# Designing a minibinder for a PepSY-like domain

Glutamate is the signature residue of this site, recurring from strand to strand across an acidic sheet. The target is a putative beta-lactamase-inhibitor-like, PepSY-like domain-containing protein from Cytophagales, possibly just one domain of it.

Target sequence: MKRNTASLTTLAIALSTVVFAQRLAADKVPAAIKQAFAKAYPTAKAVKWDKEGKDYEASFEQGEDELSVVFDEKGQVLETEKEIKFSELPAAVQQALKGKKVKEAAIIMKGGKTMYEAEVGGKDLMFDSEGKPIK

The starting design is a helical minibinder of 78 residues: QSTREKIRAYLQQVRERFGEEPYRELRGLVRAIRRRRRRGRSTEALIDRLTAAALRIQQEHGQPPQWAFDLVILVNQQ

A model of the two together, with the target as the first chain:
């Protein structure tokens, strides 16, 4: 019965959130942000929008690539993430991961800095471009 | 098998059994939740959307509700 109690609580939250999320999606994204997005990513497809505090995140595809971008309220880009192949990691990062099974990798750009993420053993490891770990 | 590997296996089963669209929808939400956690931001709204999407997909494909809640439990353990 504990599972049923958790399910009822989850269902109530889900119903409330579904209504909220649907109204927040495309209708709640400021025009300036949609314009900045369309200018930066004219070939984007499968675009999904989410609010993140005062910021807005677009998750989307370009060709076979998967990307996400966070905008502030003024339409300035705060962070980008792109999934990449292991072979696209900097050589220094590939060396730091030598001998490990990397399931997924990404490049993250934030605040003028570039970081690299790699999934090893179900955990995300972060590196700078020189292959040094980032906390 | 790590929690993340269990989620990956679950999503692969969605793809094989129910097709590309439900797979991409659930995978996209799972990944968005992970990005929120990396940024130290609230995941509550995205977990609710994941739950709603999983429940819709289970209904459309004749699965018991536990199927949808199994994914949400795994995501909350991550």
């Amino acid at each position: 019965m504990k599972r049923n109690t958790a399910s009822l609580t989850t269902l109530a939250i889900a119903l409330s959130t579904v209504v909220f999320a649907q109204r927040l999606a495309a209708d709640k994204v400021p025009a300036a942000i949609k314009q900045a997005f369309a200018k930066a990513y004219p070939t984007a497809k499968a675009v999904k929008w989410d609010k993140e505090g005062k910021d807005y995140e677009a998750s989307f595809e370009q060709g076979e690539d998967e990307l996400s971008v966070v905008f502030d309220e003024k339409g300035q880009v705060l962070e980008t993430e792109k999934e990449i192949k292991f072979s696209e990691l900097p050589a220094a990062v590939q060396q730091a991961l030598k001998g490990k099974k990397v399931k997924e990798a990404a490049i993250i750009m934030k605040g003028g800095k570039t970081m690299y993420e790699a999934e090893v053993g179900g955990k995300d490891l972060m590196f700078d471009s020189e292959g040094k770990p980032i906390k | 098998q790590s929690t993340r590997e269990k989620i990956r296996a679950y999503l692969q089963q969605v793809r094989e059994r129910f097709g590309e669209e439900p797979y991409r929808e659930l995978r996209g939400l799972v990944r968005a939740i992970r990005r929120r956690r990396r940024r130290g931001r609230s995941t509550e709204a995205l977990i609710d959307r994941l739950t709603a999407a999983a429940l819709r997909i289970q209904q459309e494909h004749g699965q018991p509700p536990q199927w949808a809640f199994d994914l949400v439990i795994l995501v909350n353990q991550q």

Each effect comes from comparing modelled interfaces, so structures and outcomes alike are computed, not measured. Every mutant is built on the baseline, the best design up to that point, and judged against it. All swaps are in the binder.

## Helix 1 and the margins of the sheet

What happens with R4->M in helix 1 together with R27->E in helix 2? The modelled interaction gets far weaker. In the baseline, R4 forms salt bridges with the target's E104, E119 and D124, and R27 with its E66 and E83. The mutant has no reliable placement on the target. Removing one positive charge and reversing another plausibly suits an acidic surface poorly, but the swaps cannot be judged separately here.

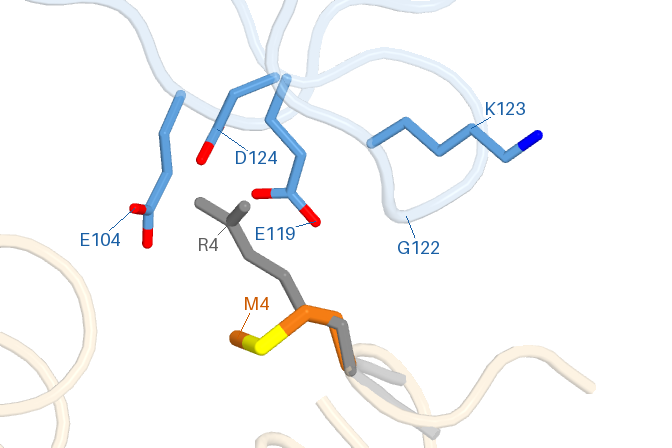
R4->M, overlaid on the earlier pose near E104, E119, G122 and D124, with the old side chain gray, the new one orange and target residues blue. In every panel, a dashed line is a polar contact in that particular model; only those that persist from model to model count as bonds in the text.

How does R39->Y, at the end of helix 2, fare? Predicted affinity is much lower. The arginine pairs with the target's E52, E57 and E79, whereas with tyrosine the binding arrangement becomes uncertain. A neutral ring probably cannot replace a flexible, positive side chain among clustered carboxylates.

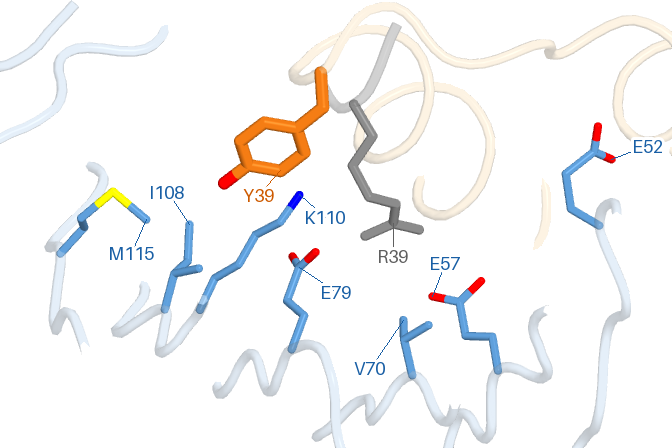
R39->Y with the target's E52, E57, V70 and E79.

What does R4->H do on its own? It is predicted to be very harmful. Histidine still rests against the target's E119 and G122, and hydrogen-bonds to the G122 backbone, but the salt bridges are gone. Being short and mostly uncharged, it seems to occupy the spot without supplying the charge that matters there.

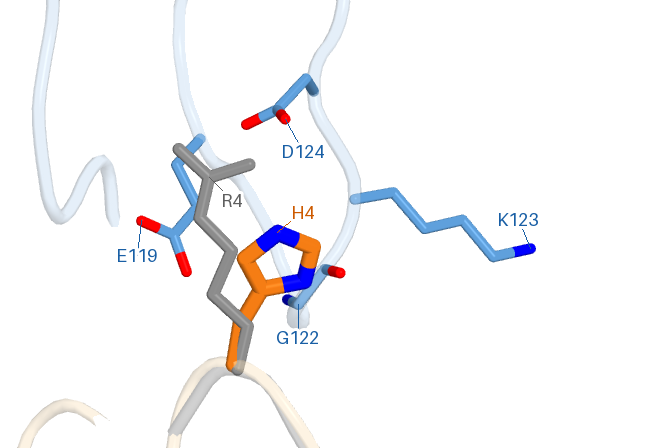
R4->H, with the old binder overlaid on the new pose, beside the target's E119, G122, K123 and D124.

What comes of L46->H in helix 3? Computed binding goes down. Leucine lies against the target's D50, and histidine keeps that contact while adding a hydrogen bond. Nearby, however, the binder's R36 no longer nestles against the target's E52, and R41 loses its hydrogen bond to the E52 backbone. The new bond may come at the expense of the neighbors' fit.

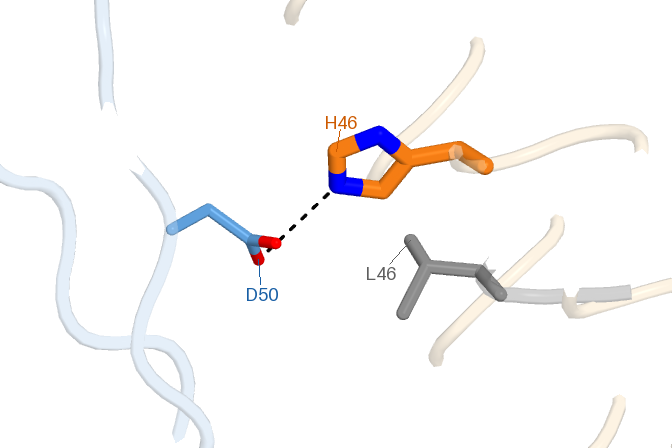
L46->H next to the target's D50.

Where does R4->Y lead? The swap is predicted to be severely damaging, and no dependable pose emerges. Tyrosine reaches farther than histidine but offers no positive charge to the target's E104, E119 and D124. Missing charge is the likeliest common thread among the mutants at this position.

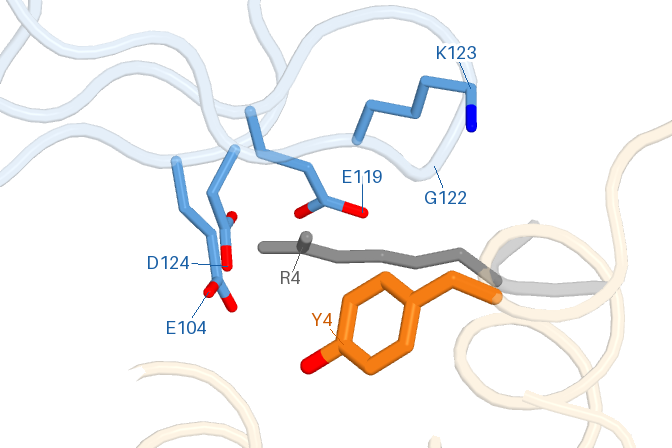
R4->Y near the target's E104, E119, G122 and D124.

One helical turn along, what is the effect of R8->F? The modelled interaction gets much weaker. R8 has mixed surroundings: it pairs with the target's E104 and E119 but also lies against the like-charged K103. Phenylalanine only grazes K103 and has no polar group for either glutamate, which may explain the drop.

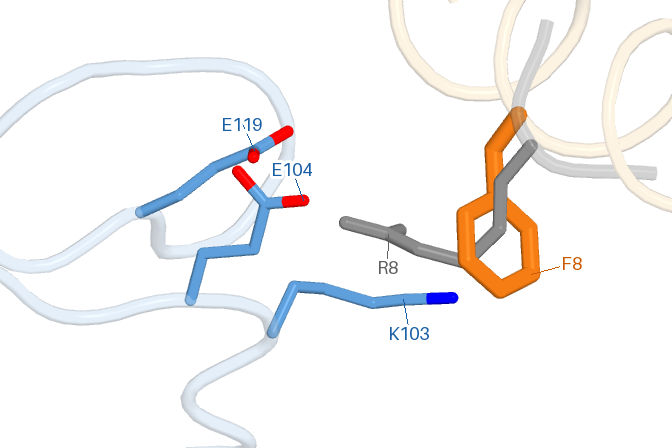
R8->F among the target's K103, E104 and E119.

And R8->H, combined with R24->K in helix 2? Predicted affinity is higher, and this mutant becomes the baseline. H8 fits against the target's K103, E104 and E119 and hydrogen-bonds to E119, while K24 preserves the salt bridge to the target's E61. Histidine may escape repulsion from K103 while keeping a polar link that phenylalanine cannot make. Still, neither swap is tested alone, so the credit belongs to the pair.

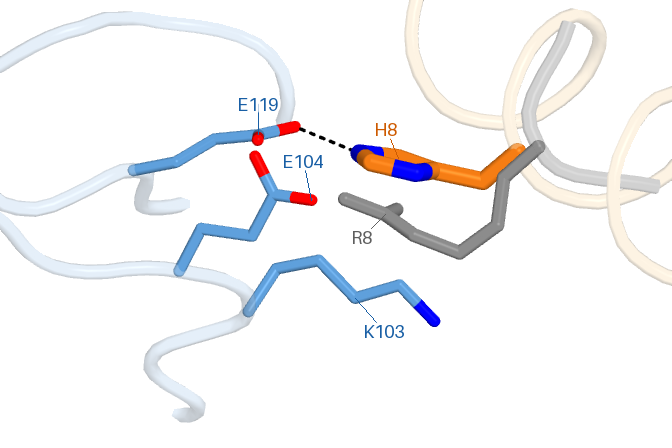
R8->H among the target's K103, E104 and E119.

## The face of helix 2, and helix 4

How does the design respond to R34->F in helix 2? Computed binding goes down sharply. R34 bridges to the target's E104, E119 and D124, whereas phenylalanine finds no lasting partner, and the binder's R31 stops leaning on the target's E83. A bulky, nonpolar ring may be ill suited to such polar surroundings.

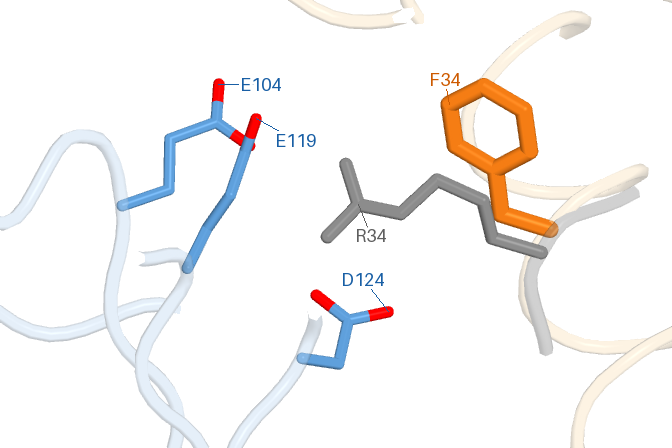
R34->F near the target's E104, E119 and D124.

What about I73->N, in helix 4? It is predicted to be helpful and joins the baseline. Neither side chain makes persistent contact with the target. Elsewhere, the binder's R39 settles against the target's E79, and R34 gives up its salt bridge to E119. These shifts do not clearly explain the gain, which is presumably indirect.

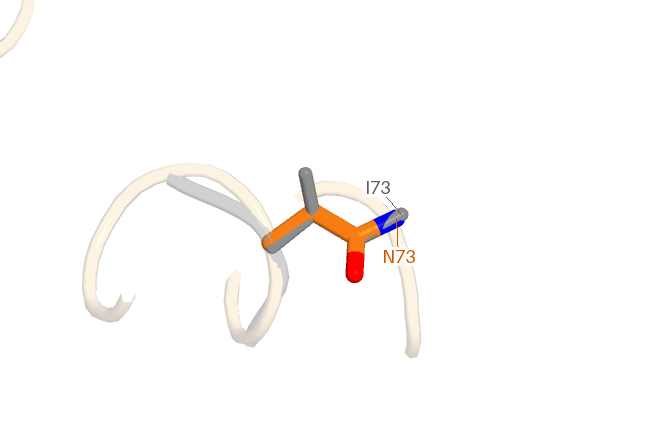
I73->N, with no target residue close enough to be drawn.

What follows from pairing R31->L with R39->G, both in helix 2? Predicted affinity is far lower. R31 had paired with the target's E81, E83 and E104, and R39 with its E52, E57 and E79. Without them, the binder has no well-defined position. Glycine can also loosen a helix, and since R39->Y was already very harmful in the model, this result says little about R31 alone.

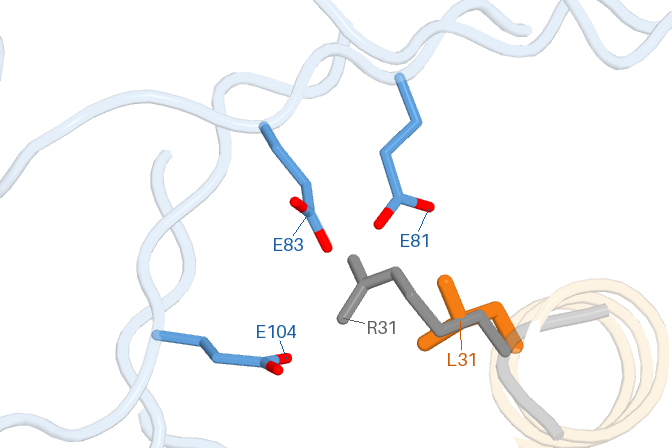
R31->L near the target's E81, E83 and E104.

What if R31->M comes with R36->S, in the same helix? The modelled interaction gets far weaker. Methionine merely brushes the target's E83 and E104, where arginine formed salt bridges. Serine hydrogen-bonds to the target's E52 but gives up R36's ionic links to E52 and E57. Lost charge is a plausible cause, though each swap's share is unknown.

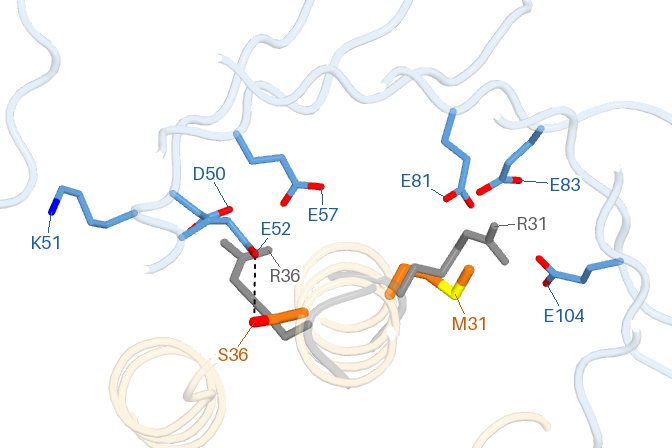
R31->M and R36->S with the target's E52, E57, E81, E83 and E104.

Taken alone, what does R36->A do? Computed binding goes down. Alanine hardly reaches the target's E52, along which the arginine lay, and cannot pair with E52 or E57. R36 therefore appears to contribute in its own right, probably through both length and charge.

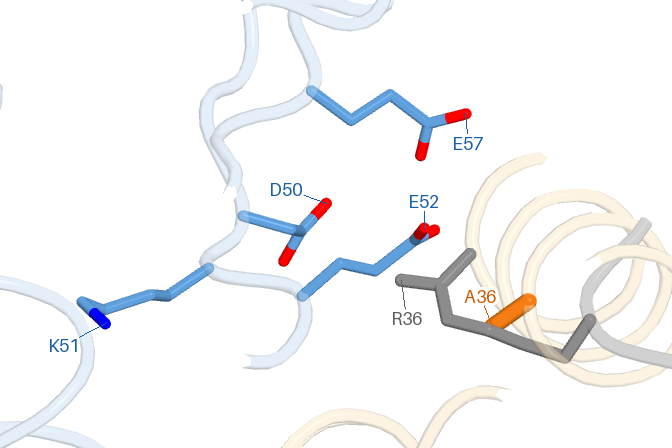
R36->A beside the target's D50, K51, E52 and E57.

## Helix 3 and the neighboring helix 2

How does R49->Q in helix 3 turn out? It is predicted to be advantageous, and the baseline now carries it. Arginine's salt bridge with the target's D50 disappears. Glutamine instead lies along the target's A21, Q22 and R23 and hydrogen-bonds to the Q22 backbone. The binder's L29 also gains contact with the target's R23, and R34 adds salt bridges to E117 and E119. A neutral amide may suit this loop, which carries its own positive charge, better than arginine does.

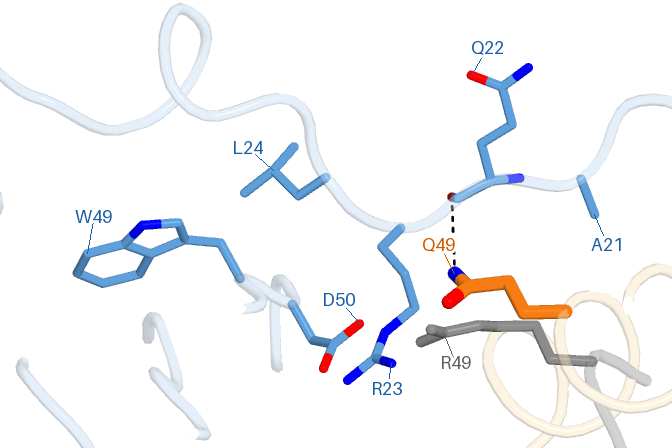
R49->Q with the target's A21, Q22, R23 and D50.

Back in helix 2, what is the result of R34->Q? The swap is predicted to be harmless, with no clear gain, so the baseline stays. This is despite the loss of salt bridges to the target's E104, E117, E119 and D124, with no stable contact in their place. R34->F, made on an earlier baseline, also removed the charge and also cost R31 its close fit against E83. The contacts thus do not explain the difference, and the ring's bulk or nonpolar character is the likelier problem.

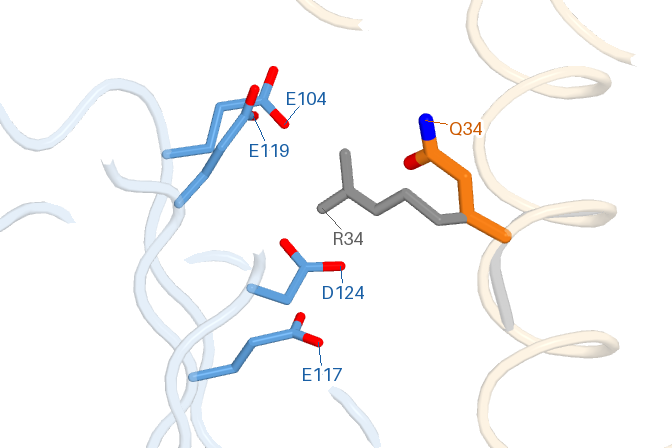
R34->Q near the target's E104, E117, E119 and D124.

What does A52->W in helix 3 bring? Predicted affinity is about the same, and the swap is not kept. Alanine touches V18 and V19 on the target's helix. Tryptophan touches V18 and A21, while the binder's T51 loses contact with V18. The larger side chain seems to exchange one set of contacts for another.

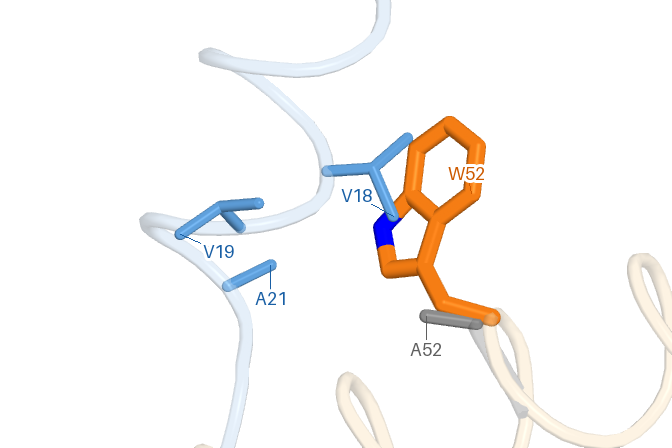
A52->W against the target's V18, V19 and A21.

How does L46->F, in the same helix, compare? The modelled interaction gets weaker. Phenylalanine lies against the target's D50 as leucine does, but the binder's R36 and R41 lose their hydrogen bonds to the backbone of the target's K51 and E52, and R38 its salt bridge to E117. Histidine here also cost R41 that bond, which suggests that a ring disturbs the fit along this strand.

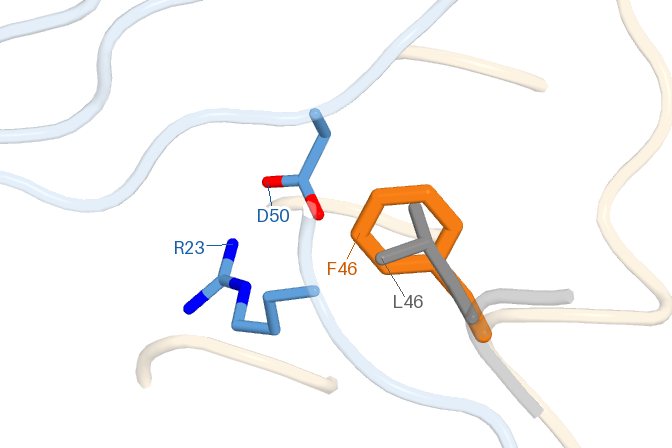
L46->F with the target's R23 and D50.

## What this target wants

The best design overall carries R8->H, R24->K, I73->N and R49->Q. Its predicted binding is far stronger than the starting design's, and its interface is modelled with confidence.

Final sequence: QSTREKIHAYLQQVRERFGEEPYKELRGLVRAIRRRRRRGRSTEALIDQLTAAALRIQQEHGQPPQWAFDLVNLVNQQ

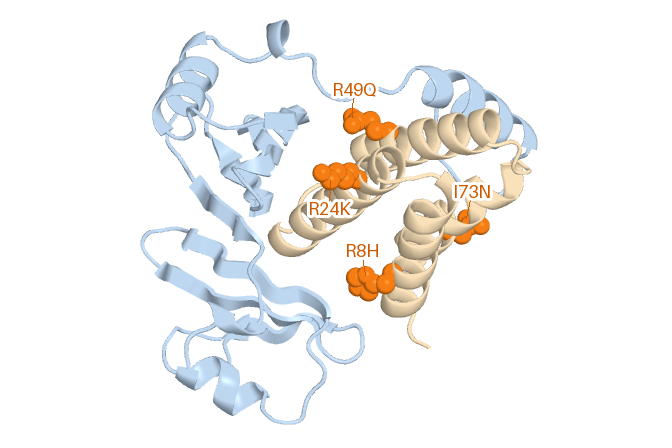
The whole final complex, with the target pale blue, the binder pale orange and the side chains that differ from the start as orange spheres.

The predictions favor long, positive side chains facing the acidic sheet. Single swaps support this most strongly for the binder's R4, at the target's E119 and D124, and R39, at E52, E57 and E79, followed by R36 at E52. The binder's R27 and R31 change only alongside other swaps, and R35, R38 and R41 are untested, so the case for these rests mainly on their modelled salt bridges.

Where the target has positive residues of its own, the predictions lean toward neutral, polar partners: glutamine at binder position 49 near R23, and histidine at position 8 near K103, the latter tested only together with K24. Position 34 accepts glutamine as well as arginine, leucine is the best residue tried at 46, alanine suffices at 52, and asparagine is favored over isoleucine at 73, away from the contact surface.

In the model, the things to avoid are removing the charge at binder positions 4, 36 or 39, placing phenylalanine at 8 or 34, and putting a ring at 46.